What Makes a Binder Better on a Metal-Associated Domain?

What is the target? It is the heavy metal-associated domain-containing protein from Microbacterium, a small fold of a family known for gripping metal ions with paired cysteines, here C36 and C39.

Target sequence: MTALRTQRRPNEAMKVEAMKGEAMNEQSYAVEGMTCAHCAGAVDREVRRIEGVADVRVDVAAGIVTVSSASAIADADVVAAVDDAGYTVVSGR

Where does the binder sit? It covers the target's helix from H38 to R49, the loop residues G33 and C36 just before it, and a second stretch running from D83 to T88. This surface mixes small residues (G41, A42, A85, G86) with charged ones: R45 and R49 are positive, E46, D83 and D84 negative.

What is the starting point? It is a 64-residue minibinder that lays its helix 1 and helix 3 on this site.

Starting design: PSPDEEFYRLYLEYLRRYRRAFLRGMSAEEVERRIREEIPDEELRQHVLEAFRRFVERLRRRAQ

Predicted starting complex, target first:
């Protein structure tokens, strides 16, 4: 396990270095009702409160919320957080 | 804090308040009336109202 230097985030060529602290899950959800930047901020704030979430990205134009975490986040937790922000997950179920 | 952050902070605060009132027994119609009376900013009011309506609709589907 090499965690030393080459932390330059090479695409995938330097995978050995990234294995130690990097294997992040990304989960994406289609969310209805996000029509402006204000809406995205509410979703971002609520989803970041879920235990285990490392980062959140909200693409308002696409209506997609992407959640990054070290371990898989239960879909139900994301659905609840989006609902708490006043919106609705609609994808894949 | 940016104007966008202030907007959604108030939005979430209002939304939580009105959802709580509904869950404690206030009718949806009464809550909506209070949203219209208590939120002066039209854009904020519309966002809170729409979010509340989605919440109520979601709960009604679960009760079925």
């Amino acid at each position: 396990m090499t965690a030393l230097r080459t932390q330059r985030r090479p695409n995938e060529a330097m995978k050995v270095e990234a294995m130690k602290g990097e294997a992040m899950n990304e989960q994406s959800y289609a969310v209805e009702g996000m029509t402006c930047a204000h809406c995205a901020g509410a979703v971002d704030r609520e989803v970041r409160r879920i235990e285990g979430v490392a980062d959140v990205r909200v693409d308002v134009a696409a209506g997609i919320v992407t959640v990054s975490s070290a371990s898989a986040i239960a879909d139900a937790d994301v659905v609840a957080a989006v609902d708490d922000a006043g919106y609705t997950v609609v994808s894949g179920r | 804090p940016s104007p966008d952050e202030e907007f959604y902070r108030l939005y979430l605060e209002y939304l939580r308040r009105y959802r709580r009132a509904f869950l404690r027994g206030m009718s949806a119609e009464e809550v909506e009336r209070r949203i219209r009376e208590e939120i002066p900013d039209e854009e904020l009011r519309q966002h809170v109202l729409e979010a509340f309506r989605r919440f109520v609709e979601r709960l009604r589907r679960r009760a079925q």

How is each change judged? Binding effects are estimated in silico, from how a model rates the interface, and the structures are computed too; nothing here is measured. Each variant is compared with the best design so far, which at first is the starting design.

1. Tell me if R19K, R54L and R58A together compromise binding. In the binder, R19 on helix 1 and R58 on helix 3 form salt bridges with the target's D83. R19 also hydrogen-bonds to the backbone of D83, while R54 on helix 3 hydrogen-bonds to the backbone of G86 and lies against Y87.
Result: Yes, binding is predicted to be compromised, and the variant is set aside. The model gives no dependable placement, so new contacts can't be read. A likely reason is that L54 and A58 carry no charge or polar group to replace what the arginines offered.

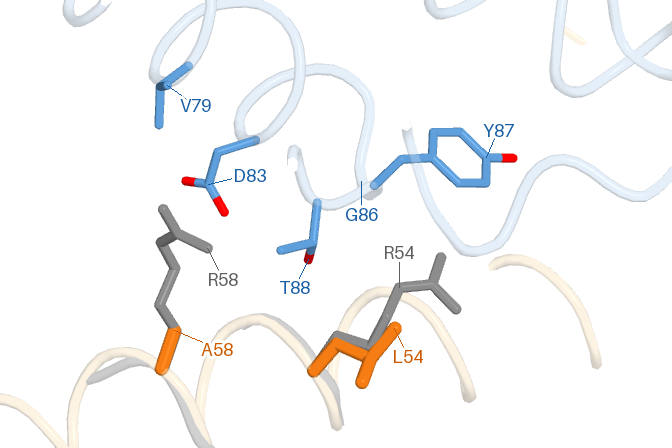
The replacements R54L and R58A, laid onto the earlier pose near the target's D83, G86 and Y87, with old side chains gray, new ones orange and target residues blue. Only one of the repeated predictions is pictured each time, with dashes for its possible hydrogen bonds; some don't hold up in repeat predictions, and the text doesn't count them.

2. Is binding impaired by F7M with R54K? F7, on helix 1, rests on the target's H38. R54 holds the backbone of G86 and the side of Y87.
Result: Yes, impaired, by the model's estimate, so the starting design remains the best so far. The new side chains have no trustworthy position. K54 keeps the positive charge, which suggests that charge alone may not be enough there, though F7M could equally be to blame.

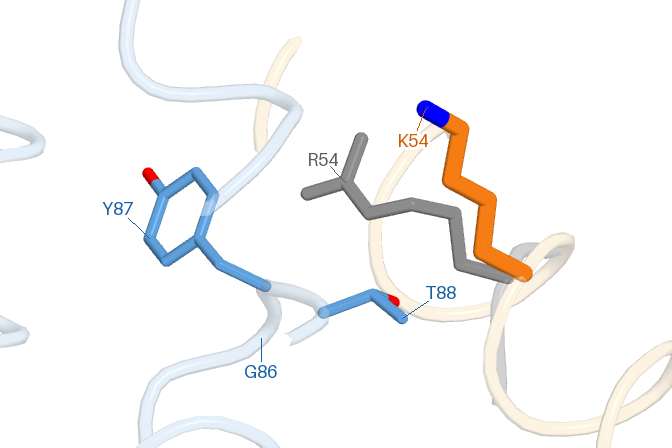
The replacement R54K, laid onto the earlier pose beside the target's G86, Y87 and T88.

3. Would the variant with Y8F and R16K be predicted to bind the target weaker than the best design so far, or stronger? Both positions are on helix 1. Y8 covers G41, A42 and R45 and hydrogen-bonds to R45; R16 pairs with E46 but also sits near the like-charged R49.
Result: Weaker, most likely, according to the prediction, and neither replacement is kept. No reliable contacts emerge for F8 or K16. F8 lacks the hydroxyl that could bond to R45, while K16 keeps its charge; the pair can't be untangled.

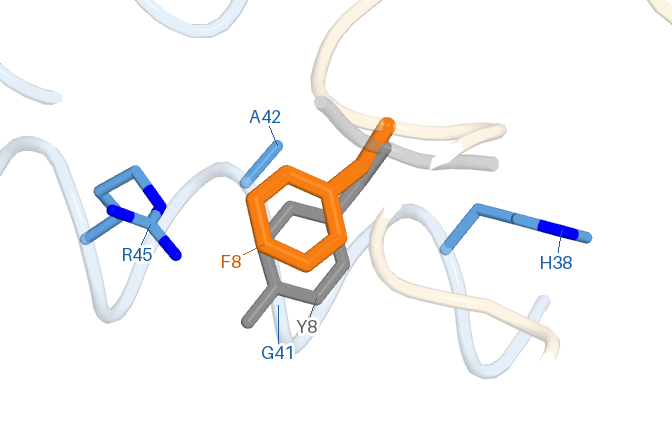
The replacement Y8F near the target's H38, G41, A42 and R45.

4. With F7Y and L12D, would the binder hold onto the target more firmly? F7 rests on H38, and L12, also on helix 1, packs against A85.
Result: No, less firmly, the model predicts, and the starting design stays in place. Its pose for this variant is too uncertain to show what Y7 and D12 touch. D12 probably suits the spot poorly, since it brings a charge to a place where a greasy side chain met a small nonpolar one.

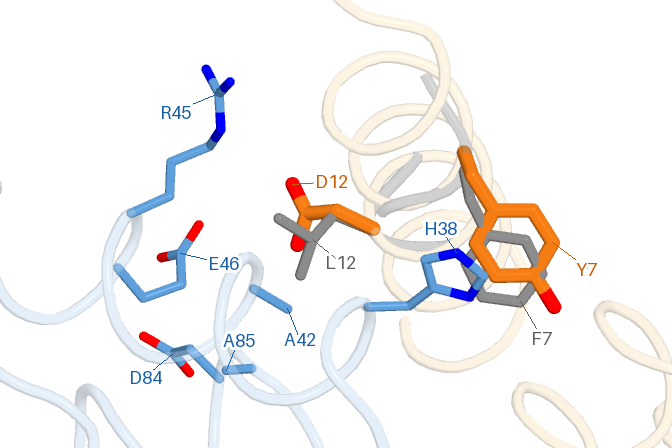
The replacements L12D and F7Y, laid onto the earlier pose near the target's H38, A42, E46 and A85.

5. Predict the consequence of D4E with Y8D for target engagement. D4, near the start of helix 1, hydrogen-bonds to H38 and packs on it. Y8 spreads over G41, A42 and R45, with a hydrogen bond to R45.
Result: Much stronger engagement, by prediction, and both replacements carry forward. Yet E4 has no steady contact and D8 meets only G41. Elsewhere, the binder's E43 and H47 now lean on H38, and H47 leaves C36. These contacts don't explain so large a gain, nor show which replacement matters more.

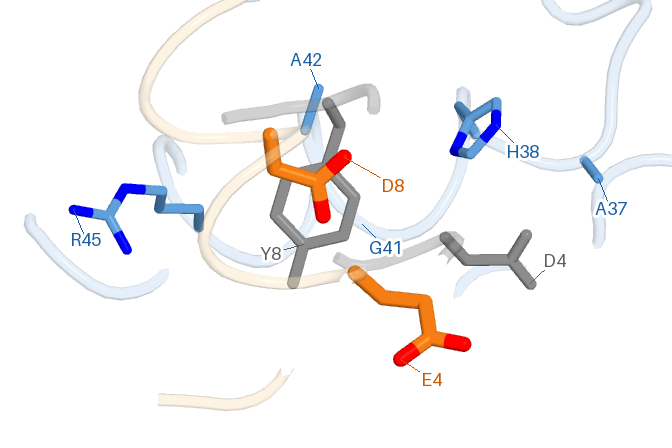
The replacements Y8D and D4E near the target's H38, G41, A42 and R45.

6. Suppose F7N, R19K and R58D were present. Would this binder become a poorer binder of the target? F7 still rests on H38, and R19 still pairs with D83 by charge and hydrogen-bonds to that residue's backbone. R58 bridges to D83 and now also hydrogen-bonds to T88 and packs on it.
Result: Yes, a much poorer one, in the model's view, so the variant goes no further. Its contacts can't be resolved. D58 would place a negative charge near the negative D83, a plausible source of trouble, though three changes arrive at once.

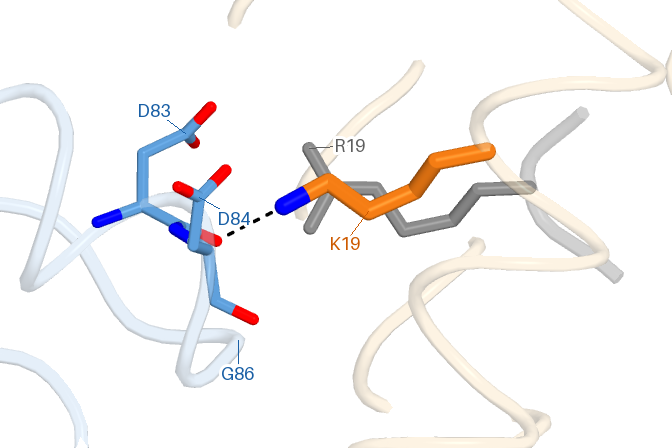
The replacement R19K near the target's D83, D84 and G86.

7. Tell me if Y11L and R19I compromise binding. On helix 1, Y11 packs on A42 and A85 and hydrogen-bonds to the backbone of A85, while R19 holds D83.
Result: Yes, binding is predicted to be badly compromised, and the best design so far is unchanged. The model settles on no clear arrangement. Both new side chains are purely greasy, so they can't supply the hydrogen bonds or the charge of the old ones; which loss counts more is unknown.

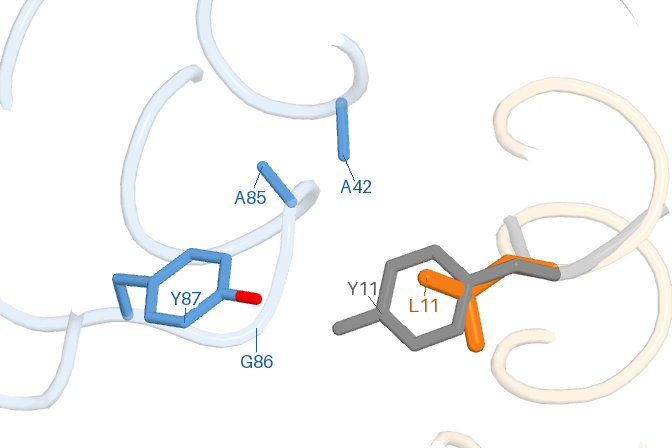
The replacement Y11L, laid onto the earlier pose near the target's A42, A85, G86 and Y87.

8. Is binding impaired by R9Y with R58W? R9 on helix 1 packs on R45 despite their like charges. R58 bridges to D83 and touches T88.
Result: Yes, severely impaired, by prediction, and both replacements are dropped. Where Y9 and W58 would settle is unclear. W58 is large and uncharged, so it probably can't answer the charge of D83 as R58 did.

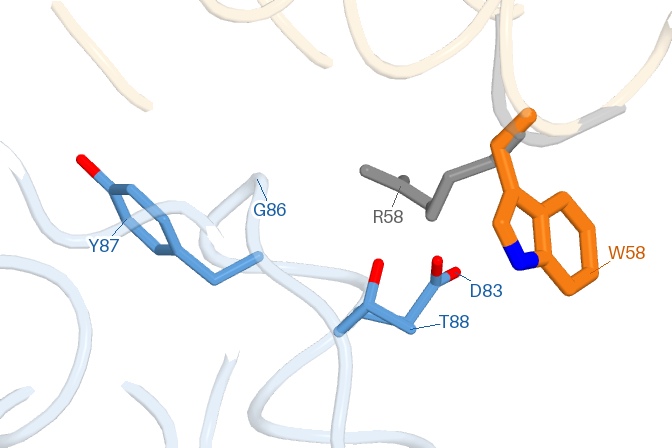
The replacement R58W, laid onto the earlier pose near the target's D83, G86, Y87 and T88.

9. Would a variant with F7L, D8S and L12M be predicted to bind weaker than the best design so far, or stronger? F7 rests on H38, D8 on G41, and L12 on A42, R45, E46 and A85.
Result: Much weaker, most likely, on the model's estimate, and the variant is rejected. This time contacts are visible: L7 keeps H38, S8 hydrogen-bonds to the backbone of H38, and M12 loses only R45. Y11 shifts its packing from A85 to Y87, H47 gains C36, and E43 lets go of H38. That last loss may contribute, since it removes a polar partner.

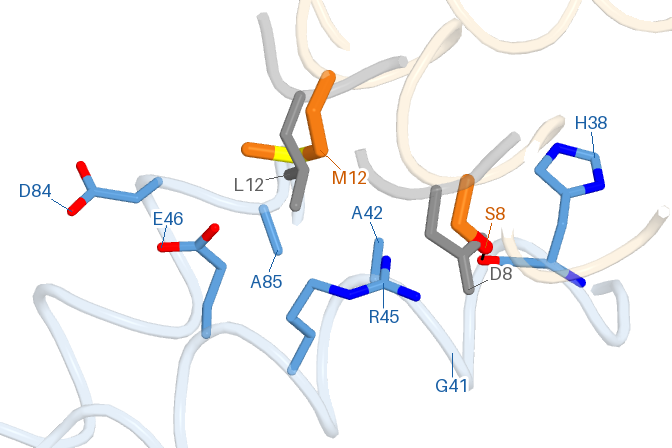
The replacements L12M and D8S near the target's H38, G41, A42 and E46.

10. With E13R, E42P and E57R, would the binder hold onto the target more firmly? None of the three glutamates, one on helix 1 and two on helix 3, has a steady contact with the target.
Result: No, about as firmly as before, the model suggests, and the best design so far stays as it was. R13, P42 and R57 make no steady contact either, which fits the flat outcome.

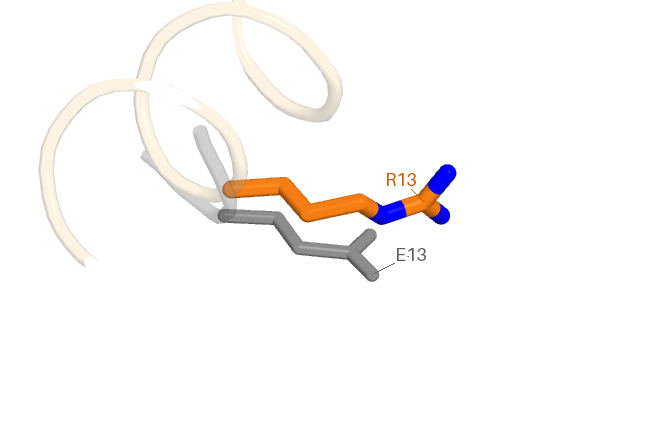
The replacement E13R, with no target residue close enough to be drawn.

11. Predict the consequence of D8I with L15F for target engagement. D8 packs on G41, and L15, further along helix 1, only grazes D84, A85 and G86.
Result: Probably no real change in engagement, so neither replacement is carried forward. I8 covers G41 and A42, and F15 packs properly on D84, A85 and G86. R16 pairs with E46 and H47 reaches C36, but R19 trades D83 for D84 and E43 leaves H38. Gains and losses may simply offset each other.

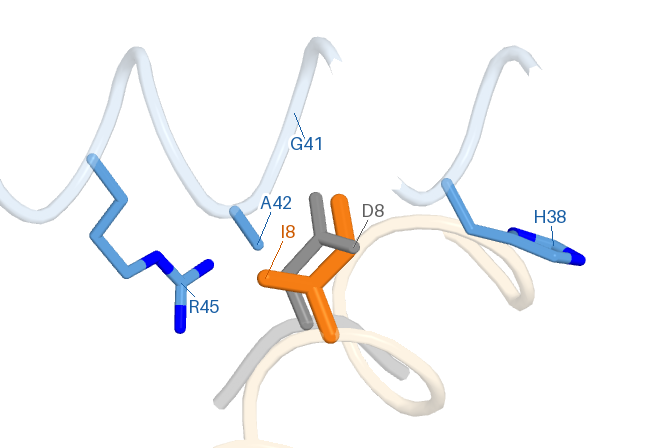
The replacement D8I near the target's H38, G41, A42 and R45.

12. Suppose E5D and R54E were present. Would this binder become a poorer binder of the target? E5 on helix 1 scarcely reaches R45, whereas R54 hydrogen-bonds to the backbone of G86 and packs on Y87.
Result: Yes, a far poorer one, as predicted, and the variant is discarded. No firm contacts can be assigned. E54 reverses the charge at a working position, the likelier weak point, although E5D isn't tested alone.

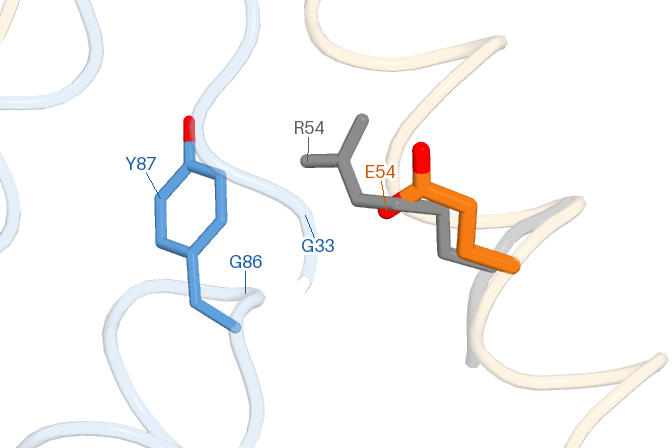
The replacement R54E, laid onto the earlier pose near the target's G33, G86 and Y87.

13. Tell me if D8S and L12N compromise binding. D8 packs on G41; L12 fills the space beside A42, R45, E46 and A85.
Result: Yes, binding is predicted to be heavily compromised, and D8 and L12 both stay. The model can't place the new side chains with assurance. N12 is polar where L12 was greasy, probably a poorer match for the two alanines.

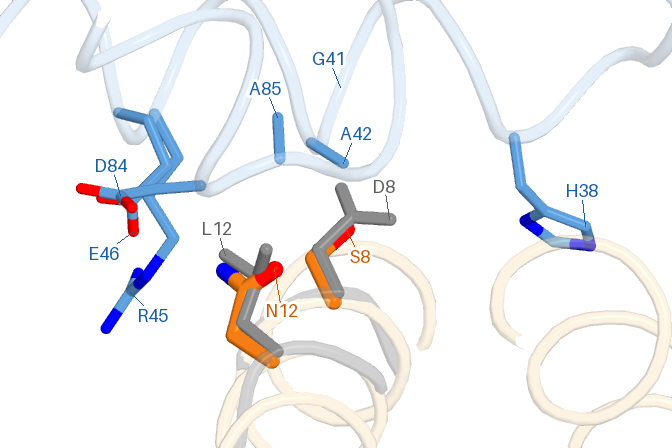
The replacements L12N and D8S, laid onto the earlier pose near the target's G41, A42, E46 and A85.

14. Is binding impaired by E43Q with R58H? On helix 3, E43 hydrogen-bonds to H38 and packs on it, while R58 serves D83 and T88.
Result: Yes, strongly impaired, according to the model, so the variant is left behind. Its interface is too uncertain to describe. H58 is mostly uncharged near neutral pH, so it probably answers D83 less well, but E43Q also removes a charge.

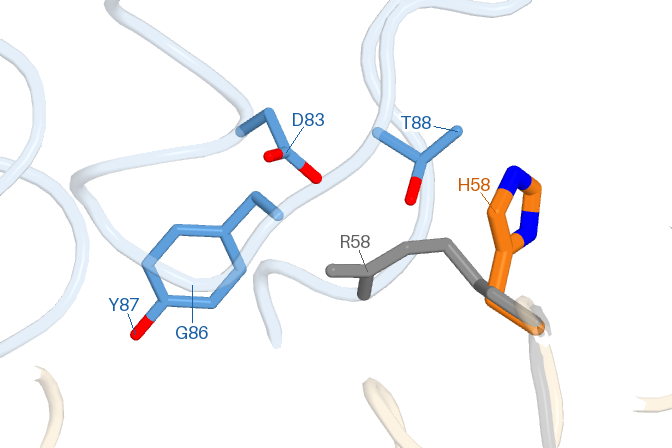
The replacement R58H, laid onto the earlier pose near the target's D83, G86, Y87 and T88.

15. Would the variant with E50D and R58K be predicted to bind weaker than the best design so far, or stronger? E50 on helix 3 has no steady contact. R58 has its salt bridge with D83 and its hold on T88.
Result: Stronger, most likely, by prediction, and both replacements join the best design so far. K58 keeps every one of those contacts, as its positive charge allows, and D50 still touches nothing. The contacts therefore show why binding could survive, not why it should improve.

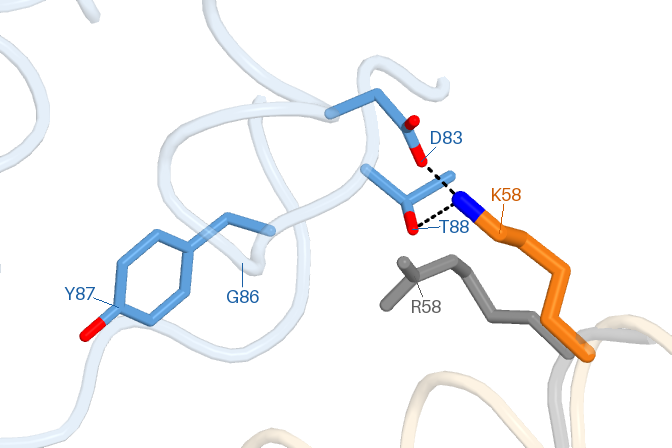
The replacement R58K near the target's D83, G86, Y87 and T88.

16. With L15I and R54S, would the binder hold onto the target more firmly? L15 lightly brushes D84, A85 and G86, and R54 anchors to the backbone of G86 and to Y87.
Result: No, far less firmly, the model predicts, and neither replacement is retained. The new contacts remain undefined. S54 is short and uncharged, so it probably can't reach as R54 does; L15I is a gentler change, but its share is unknown.

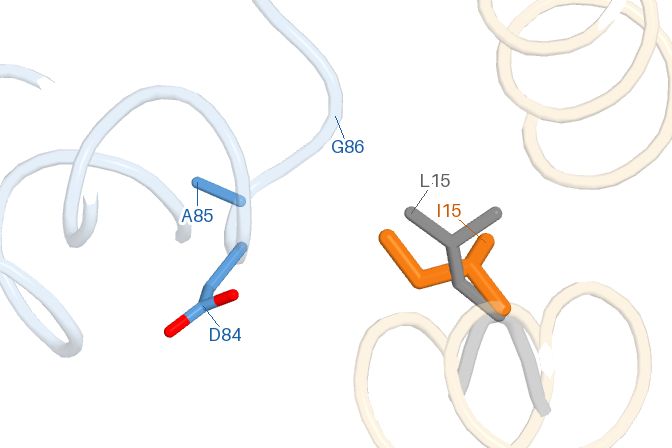
The replacement L15I, laid onto the earlier pose near the target's D84, A85 and G86.

17. Predict the consequence of E6I, R9I and E42P for target engagement. R9 packs on R45; E6 on helix 1 and E42 on helix 3 touch nothing steadily.
Result: Probably stronger engagement, by the model's estimate, and all three replacements are kept. I9 still packs on R45, while I6 and P42 remain free of steady contacts. Removing a positive charge beside the positive R45 may help, though the three aren't tested separately.

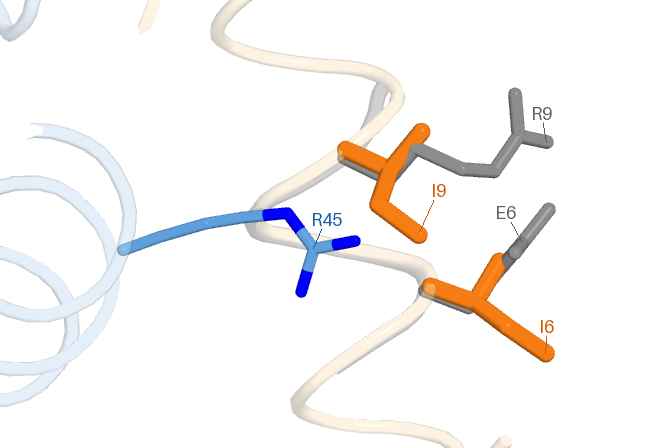
The replacements R9I and E6I near the target's R45.

18. Suppose F7R and K58Y were present. Would this binder become a poorer binder of the target? F7 rests on H38, and K58 bridges to D83 and hydrogen-bonds to T88.
Result: Yes, a much poorer one, by the model's reckoning, and the best design so far holds. No pose is secure enough to read. Y58 lacks the positive charge that met D83, a probable handicap, while F7R adds its own uncertainty.

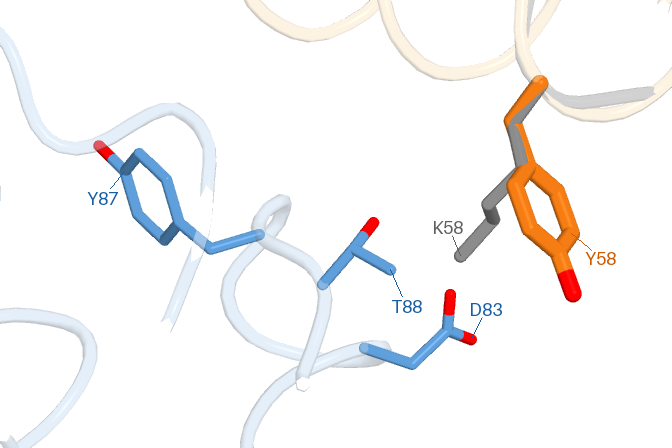
The replacement K58Y, laid onto the earlier pose near the target's D83, Y87 and T88.

19. Tell me if E43D and K58F compromise binding. E43 hydrogen-bonds to H38 and packs on it; K58 holds D83 and T88.
Result: Yes, binding is predicted to be greatly compromised, and the variant is not adopted. Its contacts can't be told with any certainty. F58 can form neither a salt bridge nor a side-chain hydrogen bond, while D43 keeps its charge on a shorter arm.

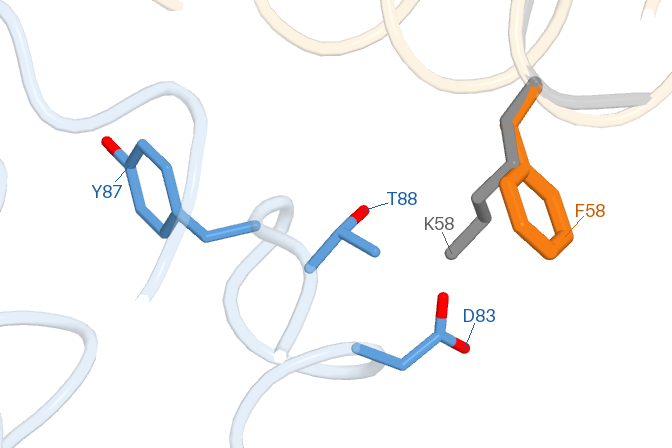
The replacement K58F, laid onto the earlier pose near the target's D83, Y87 and T88.

Which design comes out on top? It is the variant with E6I, R9I and E42P, built on D4E, Y8D, E50D and R58K. It is predicted to bind far better than the starting design.

Final design: PSPEEIFDILYLEYLRRYRRAFLRGMSAEEVERRIREEIPDPELRQHVLDAFRRFVEKLRRRAQ

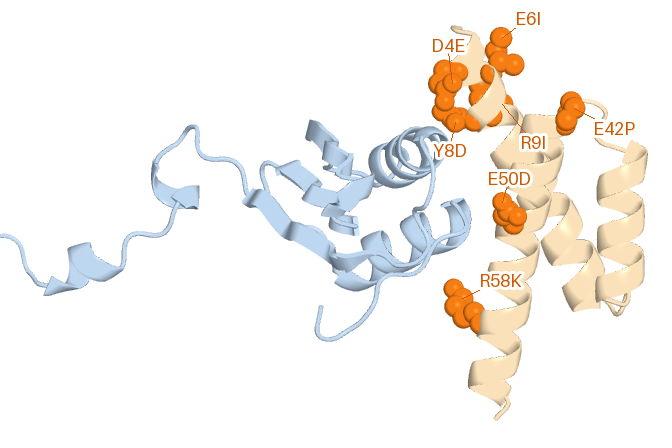
The whole final complex, with the target pale blue, the binder pale orange, and the side chains that differ from the start shown as orange spheres.

What does this target want from a binder? The predictions favor positive side chains facing D83: R19 on helix 1, and R or K at position 58. Every uncharged or negative replacement at 58 falls in a losing variant, as does H58. R54 looks valuable at G86 and Y87, and even K54 appears only in a losing pair.

What suits the helix from H38 to R49? The predictions favor F7 and E43 around H38, L12 against A42 and A85, and Y11 reaching the backbone of A85. All replacements tried at these four positions lose, but always in company, so none is condemned alone. Position 8 is subtler: D8 arrives with a large predicted gain, I8 comes out level beside L15F, and S8 appears only in losing variants. At position 9, I9 beside R45 looks favorable, perhaps because it avoids like charges.

What is best avoided? The predictions advise against giving up the positive charge facing D83, or putting polar or charged groups in place of L12. Positions without steady contacts, such as 13, 42 and 57, seem more tolerant. Because every variant combines changes, testing them singly would be the surest way to sharpen these lessons.